Interviewer: The target is a GPW/gp25 family protein from Jatrophihabitans sp., possibly a single domain: EDLDRSIRMVLLTAPGERLMRPDFGCRIWDLLFEPVTGNLLGLIAEAVRDSLARWEPRIVVDDVQPVIDADDAALIRITISYRVRVTNDRRNLVYPFYVIPHEPEV

The starting nanobody is: QVKLQESGGGLVQPGESLTLSCAVSVRLSSFNVVGWYRQAPGKQREMVASINIVGREVYLDSVKGRFTVSRDNTKNTVKLQMNSLKPEDTAIYYCNAEKVGRTGLYEYWGQGTQVTVSS

Here is the predicted structure of the unmutated complex.
């Protein structure tokens, strides 16, 4: 069973997207239009931690570190450090999350 | 302040059952995951069973089919039903709760209750 695939599935799914399981997914999609700030990064980390605690019970999330990409201000790279509960194995995953920036000033 | 208090441990014969209970001083719905760990002398603490806020359960392979974790949000208690106990189940059993925050995971632990299965 591929934990990476399961984690990515949770993160790429917006709640309501699955008709048979409308609460499945991650609330980071609610943040798509927010200004990219330190507060947004905190909200992203919280949403990721919450969604994985709900929908991937086989892991413990140790750290979630969202970082704005150096070359693309609309790209947030989310590094997720986690342990497998029953084996205590440690793993990392990087998930790219694109936000929708404000229109350029004229 | 969050407090977790275990009860129900004791000495039993192989094949017998015990029910562990954990009283929690705050609402259980404030935690993302609750469950049980155990530690035998000279061994690392290991996860035994957990149940999350949406009711999904995870078990250590050696206890699957014998142990059942549950929670009662009305009574603010977490339970572990342990059936068909074996000498290798002898350990101190700890109640555990996890709360997700913005900056990290908050973990809360009880003081433990001894379970001894005679050999």
């Amino acid at each position: 069973e591929d934990l990476d695939r399961s984690i990515r599935m949770v993160l790429l799914t917006a709640p309501g997207e699955r008709l048979m399981r409308p609460d499945f997914g991650c609330r980071i999609w609610d943040l798509l239009f927010e200004p990219v700030t330190g507060n947004l990064l905190g909200l992203i980390a919280e949403a990721v931690r919450d969604s994985l605690a709900r929908w991937e019970p086989r892991i413990v999330v140790d750290d979630v570190q969202p970082v704005i990409d150096a070359d693309d201000a609309a790209l947030i790279r989310i590094t997720i450090s986690y342990r497998v509960r029953v084996t205590n194995d440690r793993r990392n995953l990087v998930y790219p999350f694109y936000v929708i920036p404000h229109e350029p000033e004229v | 302040q969050v407090k977790l208090q275990e009860s129900g441990g004791g000495l039993v014969q192989p094949g017998e059952s015990l029910t562990l209970s954990c009283a929690v001083s705050v609402r259980l719905s404030s935690f993302n995951v609750v469950g049980w760990y155990r530690q035998a002398p000279g061994k690392q603490r290991e996860m035994v069973a957990s149940i999350n806020i949406v009711g999904r359960e995870v078990y250590l392979d050696s206890v699957k089919g014998r142990f059942t974790v549950s929670r009662d949000n009305t009574k603010n208690t977490v339970k572990l039903q342990m059936n068909s106990l074996k000498p290798e189940d002898t350990a101190i059993y700890y109640c555990n709760a996890e709360k997700v925050g913005r900056t990290g995971l908050y973990e809360y632990w009880g003081q433990g209750t001894q379970v001894t299965v005679s050999s």

Where do they meet?

Designer: The binder's CDR2 lies against target Ala53, Arg54, Trp55 and Pro57, with CDR1 alongside. CDR3 reaches target Glu46 and Arg49, while binder Val33, Met47 and Glu98 gather around target Arg85. All structures and binding effects here are computed, not measured. Numbering is sequential along each chain, rather than by an antibody scheme.

Interviewer: What does N52L/L105V do?

Designer: It is predicted to diminish binding greatly, leaving no reliable pose. Binder Asn52 hydrogen-bonds to the backbone of target Ala53 and Arg54, which a leucine side chain cannot do. That seems the likelier cause, since binder Leu105 only grazes the target.

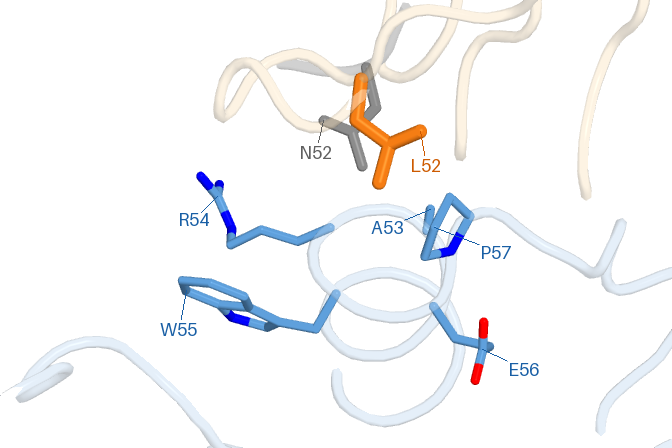
N52L near target Ala53 and Arg54, with the old side chain gray, the new orange and target residues blue. Dashes in these pictures mark polar contacts in a single prediction; the text follows the consensus of the predictions, so the two can differ.

Interviewer: How about N32Y/I53Y?

Designer: This is a far poorer predicted binder, with no dependable placement. Binder Asn32 hydrogen-bonds to target Asp50, and binder Ile53 rests against target Arg54. Either tyrosine may be too bulky beside that helix.

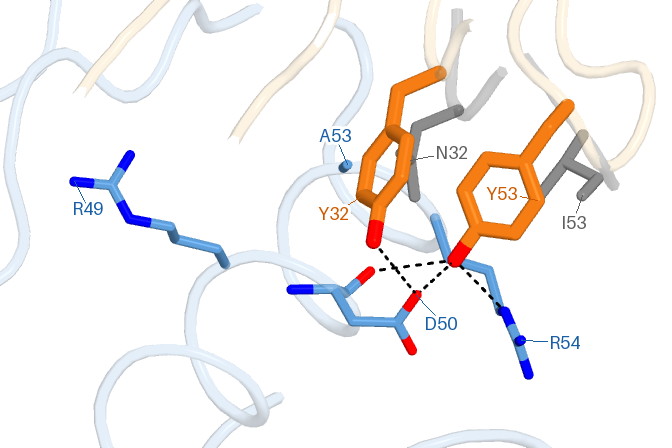
N32Y/I53Y beside target Asp50, Ala53 and Arg54.

Interviewer: And E98D/R102L?

Designer: It underperforms badly in silico, and its position is uncertain. Binder Glu98 and Arg102 form salt bridges with target Arg85 and Glu46, respectively. Aspartate keeps the charge but may fall short of its partner, while leucine has no charge to offer.

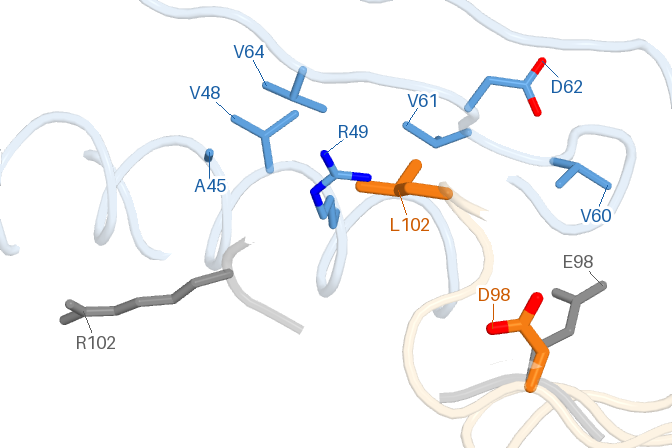
E98D/R102L overlaid on the earlier pose, with target Arg49, Val60 and Asp62.

Interviewer: What happens with N52D/R102G?

Designer: Predicted binding is much weaker, without a convincing complex. Aspartate lacks the amide that lets binder Asn52 donate hydrogen bonds to the target backbone. Glycine removes the side chain reaching target Asn39, Gly42, Leu43 and Glu46. Either loss could contribute.

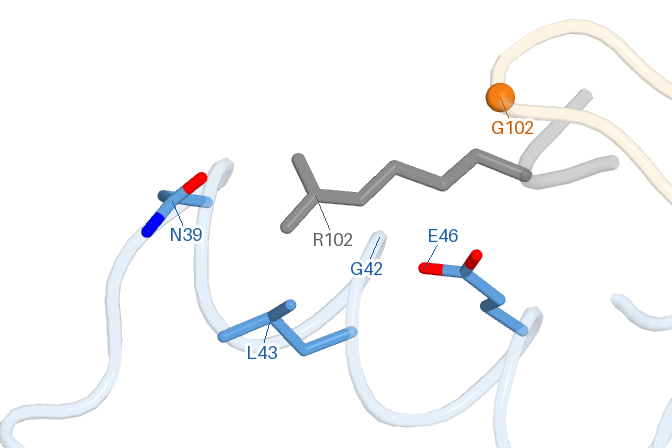
R102G overlaid on the earlier pose, near target Asn39 and Glu46.

Interviewer: What about Y59R/E98P?

Designer: It too is a far poorer predicted binder, and cannot be placed reliably. Binder Tyr59 only brushes target Val86, so suspicion falls on proline, which removes the charge paired with target Arg85 and may distort the start of CDR3.

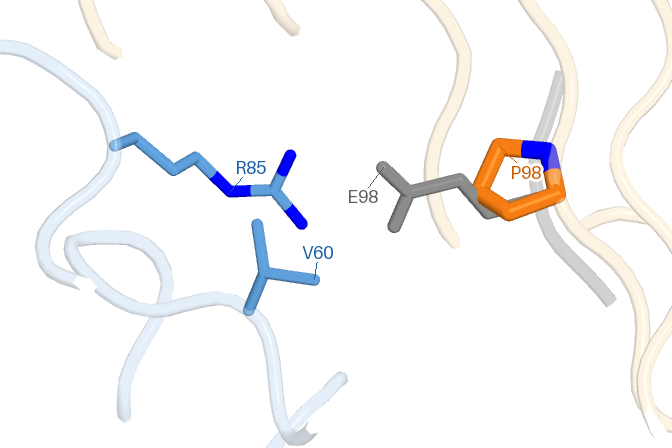
E98P overlaid on the earlier pose, near target Val60 and Arg85.

Interviewer: And R102K alone?

Designer: Predicted binding is essentially unchanged, so the starting design remains the running best. Lysine only skims target Glu46 and Arg49, giving up arginine's salt bridge and its hydrogen bond to target Asn39. Those particular contacts appear dispensable, at least while a long, positive side chain remains.

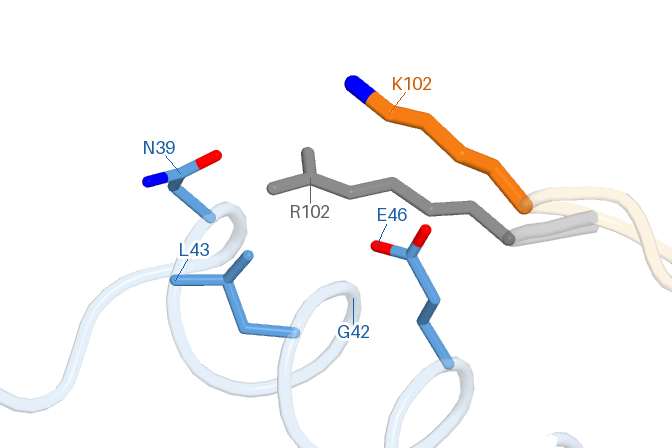
R102K beside target Asn39, Gly42, Leu43 and Glu46.

Interviewer: What does V54I do?

Designer: It is predicted to boost binding and becomes the running best. Like valine, binder Ile54 sits against target Arg54 and Trp55, and its extra carbon may cover their nonpolar surfaces better. The gain comes despite binder Ile53 losing its packing against target Arg54, and binder Arg56 its hydrogen bond to the backbone of target Trp55.

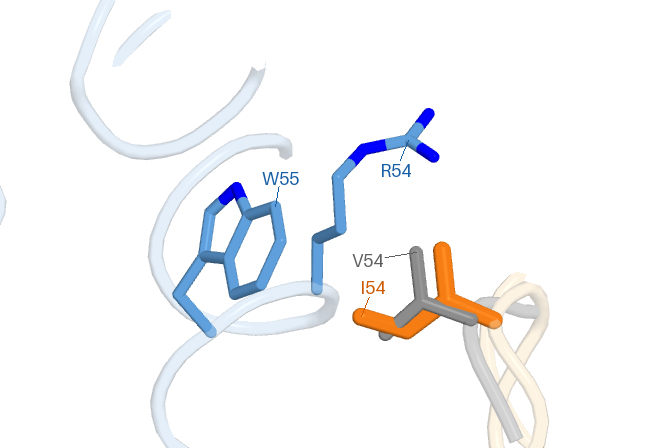
V54I beside target Arg54 and Trp55.

Interviewer: On that background, how does R102A fare?

Designer: It underperforms in silico. Alanine loses the contacts from target Asn39 to Glu46 and merely grazes target Arg49. Since lysine is tolerated with little contact, length or positive charge near Glu46 may be what counts.

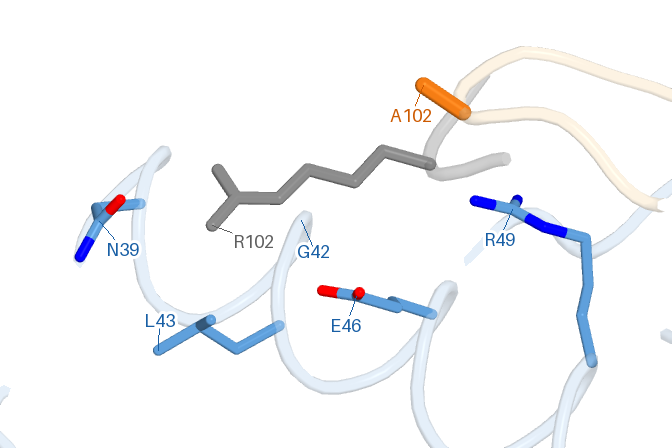
R102A with target Asn39, Glu46 and Arg49.

Interviewer: And R56G/R102L?

Designer: The pair is predicted to bind more weakly. Glycine relieves a possible repulsion between binder Arg56 and target Arg21, but sacrifices packing against target Trp55 and Pro57. Binder Leu102 hardly reaches target Glu46. This round cannot separate the two effects.

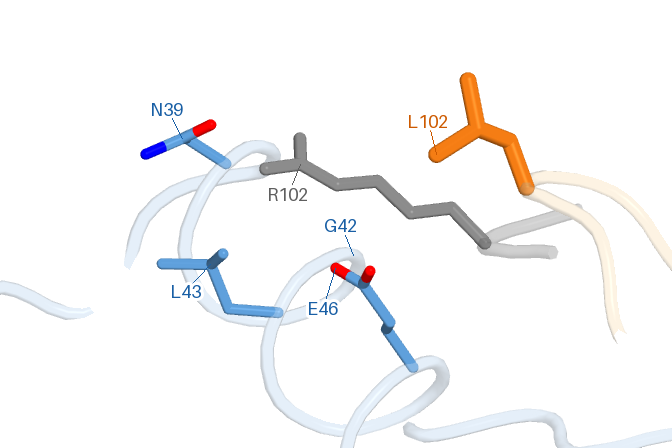
R102L near target Asn39, Leu43 and Glu46.

Interviewer: What comes of I54A/Y106D?

Designer: Predicted binding diminishes sharply, and no trustworthy pose emerges. Alanine probably covers too little of target Arg54 and Trp55. Binder Tyr106 has no consistent target contact, but replacing it could disturb the shape of CDR3.

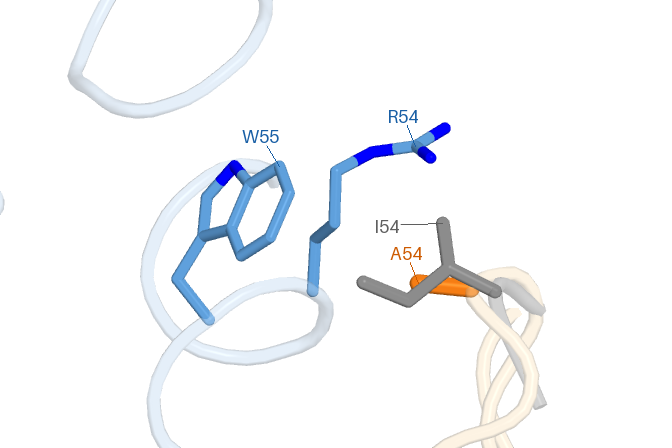
I54A next to target Arg54 and Trp55.

Interviewer: How about V100N/T103Y?

Designer: It outperforms the running best in silico, and both mutations carry forward. Binder Asn100 keeps valine's packing against target Arg49 and adds a hydrogen bond to that residue's backbone. Binder Tyr103, like threonine, only brushes Arg49. The new bond is a plausible explanation, though neither mutation appears alone.

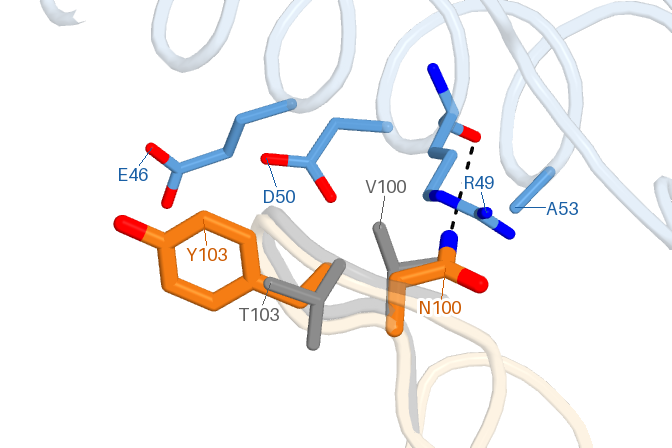
V100N/T103Y with target Glu46, Arg49, Asp50 and Ala53.

Interviewer: What does L105Y do?

Designer: It makes a poorer predicted binder. Tyrosine settles against target Val60, which leucine only skims, and binder Met47 gains contact with target Val86. However, the backbone of binder Gly101 loses its hydrogen bond to target Arg49, and binder Arg102 leaves target Gly42. The larger ring may pull CDR3 out of position.

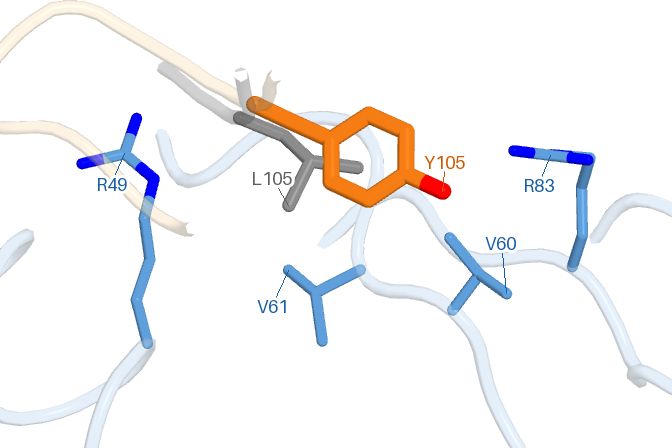
L105Y among target Arg49, Val60, Val61 and Arg83.

Interviewer: And E98D/N100V?

Designer: It is predicted to bind far more weakly, with no credible pose. Restoring valine removes the side chain that hydrogen-bonds to target Arg49. Yet earlier designs dock with binder Val100, so a shortened reach toward target Arg85 is the stronger suspect.

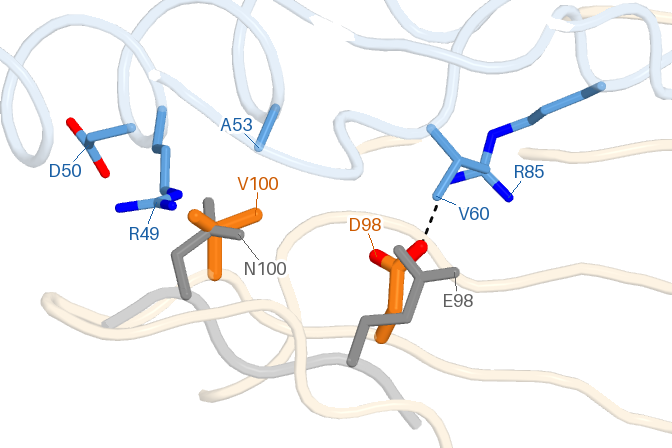
E98D/N100V with target Arg49, Asp50 and Arg85.

Interviewer: What about V33F/Y59W?

Designer: This is a better predicted binder and becomes the running best. In CDR1, Phe33 keeps valine's contact with target Arg85 and extends to target Ala53 and Pro57, while binder Trp59 stays at the fringe of target Val86. The phenyl ring may fill space between the target's helix and loops, though its contribution is not isolated. Meanwhile, binder Arg102 loses its salt bridge to target Glu46 and its contact with Gly42.

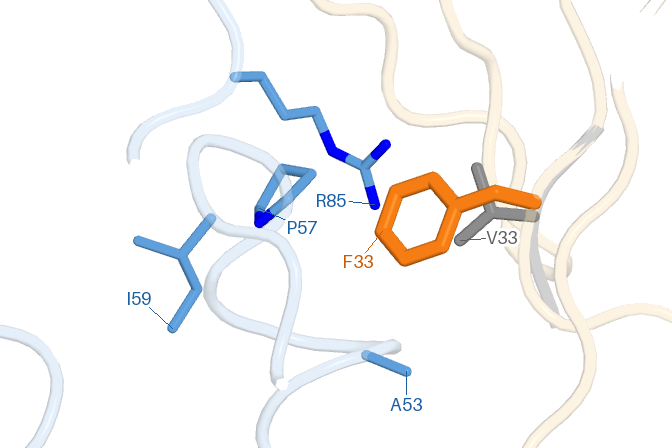
V33F among target Ala53, Pro57, Ile59 and Arg85.

Interviewer: How does G101T/L105Y fare?

Designer: It is predicted to diminish binding. Tyrosine again meets target Val60, but hydrogen bonds disappear between binder Gly101's backbone and target Arg49, and between binder Asn100 and target Asp50. Threonine may constrain the loop, although L105Y already underperforms without it.

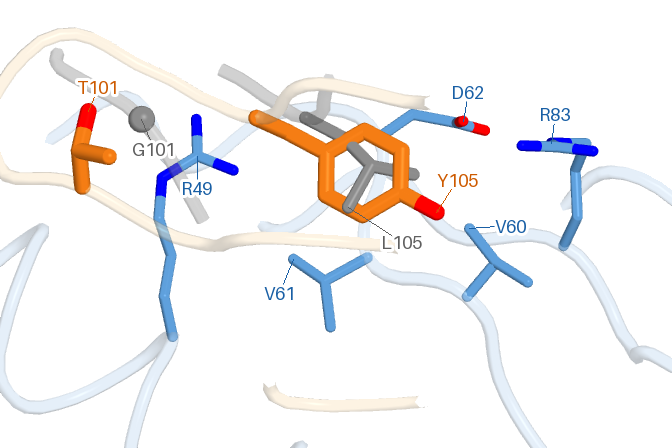
G101T/L105Y near target Arg49, Val60 and Asp62.

Interviewer: And N100T/L105I?

Designer: It underperforms in silico, so the running best stands. Threonine still leans on target Arg49 but loses asparagine's hydrogen bonds to that residue and target Asp50, perhaps through shorter reach. Binder Ile105 remains peripheral. Binder Arg56 and Arg102 regain contacts with target Trp55 and Gly42, respectively, apparently without compensating.

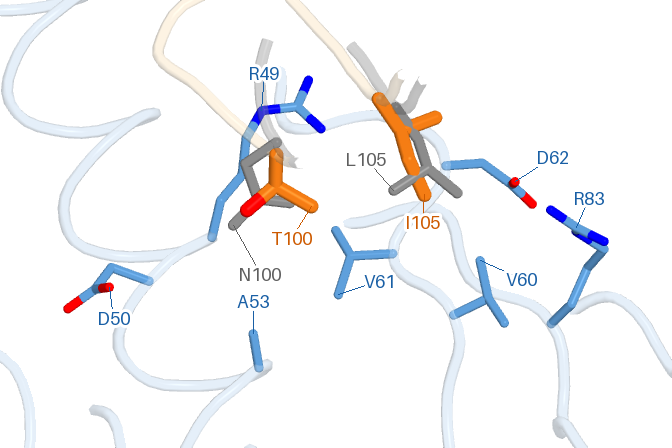
N100T/L105I with target Arg49, Asp50 and Val60.

Interviewer: Which design is best overall?

Designer: The one carrying V33F/V54I/Y59W/V100N/T103Y, which has a confidently modelled interface and is predicted to bind far more tightly than the start: QVKLQESGGGLVQPGESLTLSCAVSVRLSSFNFVGWYRQAPGKQREMVASINIIGREVWLDSVKGRFTVSRDNTKNTVKLQMNSLKPEDTAIYYCNAEKNGRYGLYEYWGQGTQVTVSS

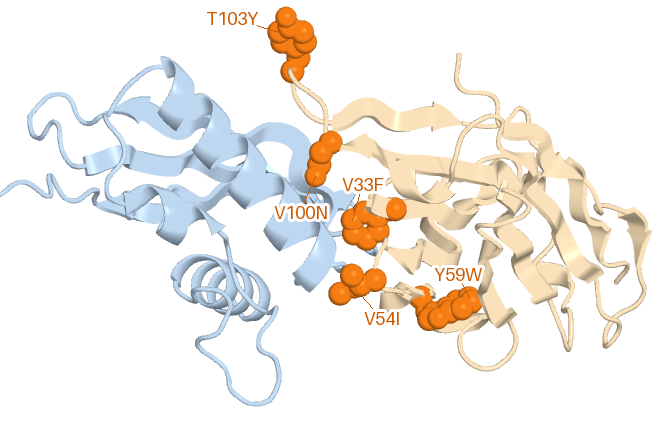
The final complex, with the target pale blue, the binder pale orange and side chains differing from the start as orange spheres.

Interviewer: What does this target want from a binder?

Designer: The predictions favor hydrogen bonds to its helix, flanked by nonpolar packing. Binder Asn52 offers an amide to the backbone of target Ala53 and Arg54, binder Asn100 engages target Arg49 and Asp50, and binder Gly101 adds a backbone bond to Arg49. For packing, they favor isoleucine at binder position 54 against target Arg54 and Trp55, and probably an aromatic ring at binder position 33.

Target Arg85 appears to want the charge and full reach of binder Glu98. At binder position 102, arginine or lysine looks preferable, though that residue is not among the final design's main contacts.

The predictions discourage alanine at binder position 102 and tyrosine at 105. Less certainly, because the mutations come in pairs, they argue against replacing binder Asn52 or Glu98, trimming Ile54 or Arg56, or putting tyrosines at binder positions 32 and 53. Added bulk seems most useful where it extends packing while preserving the hydrogen bonds around target Arg49.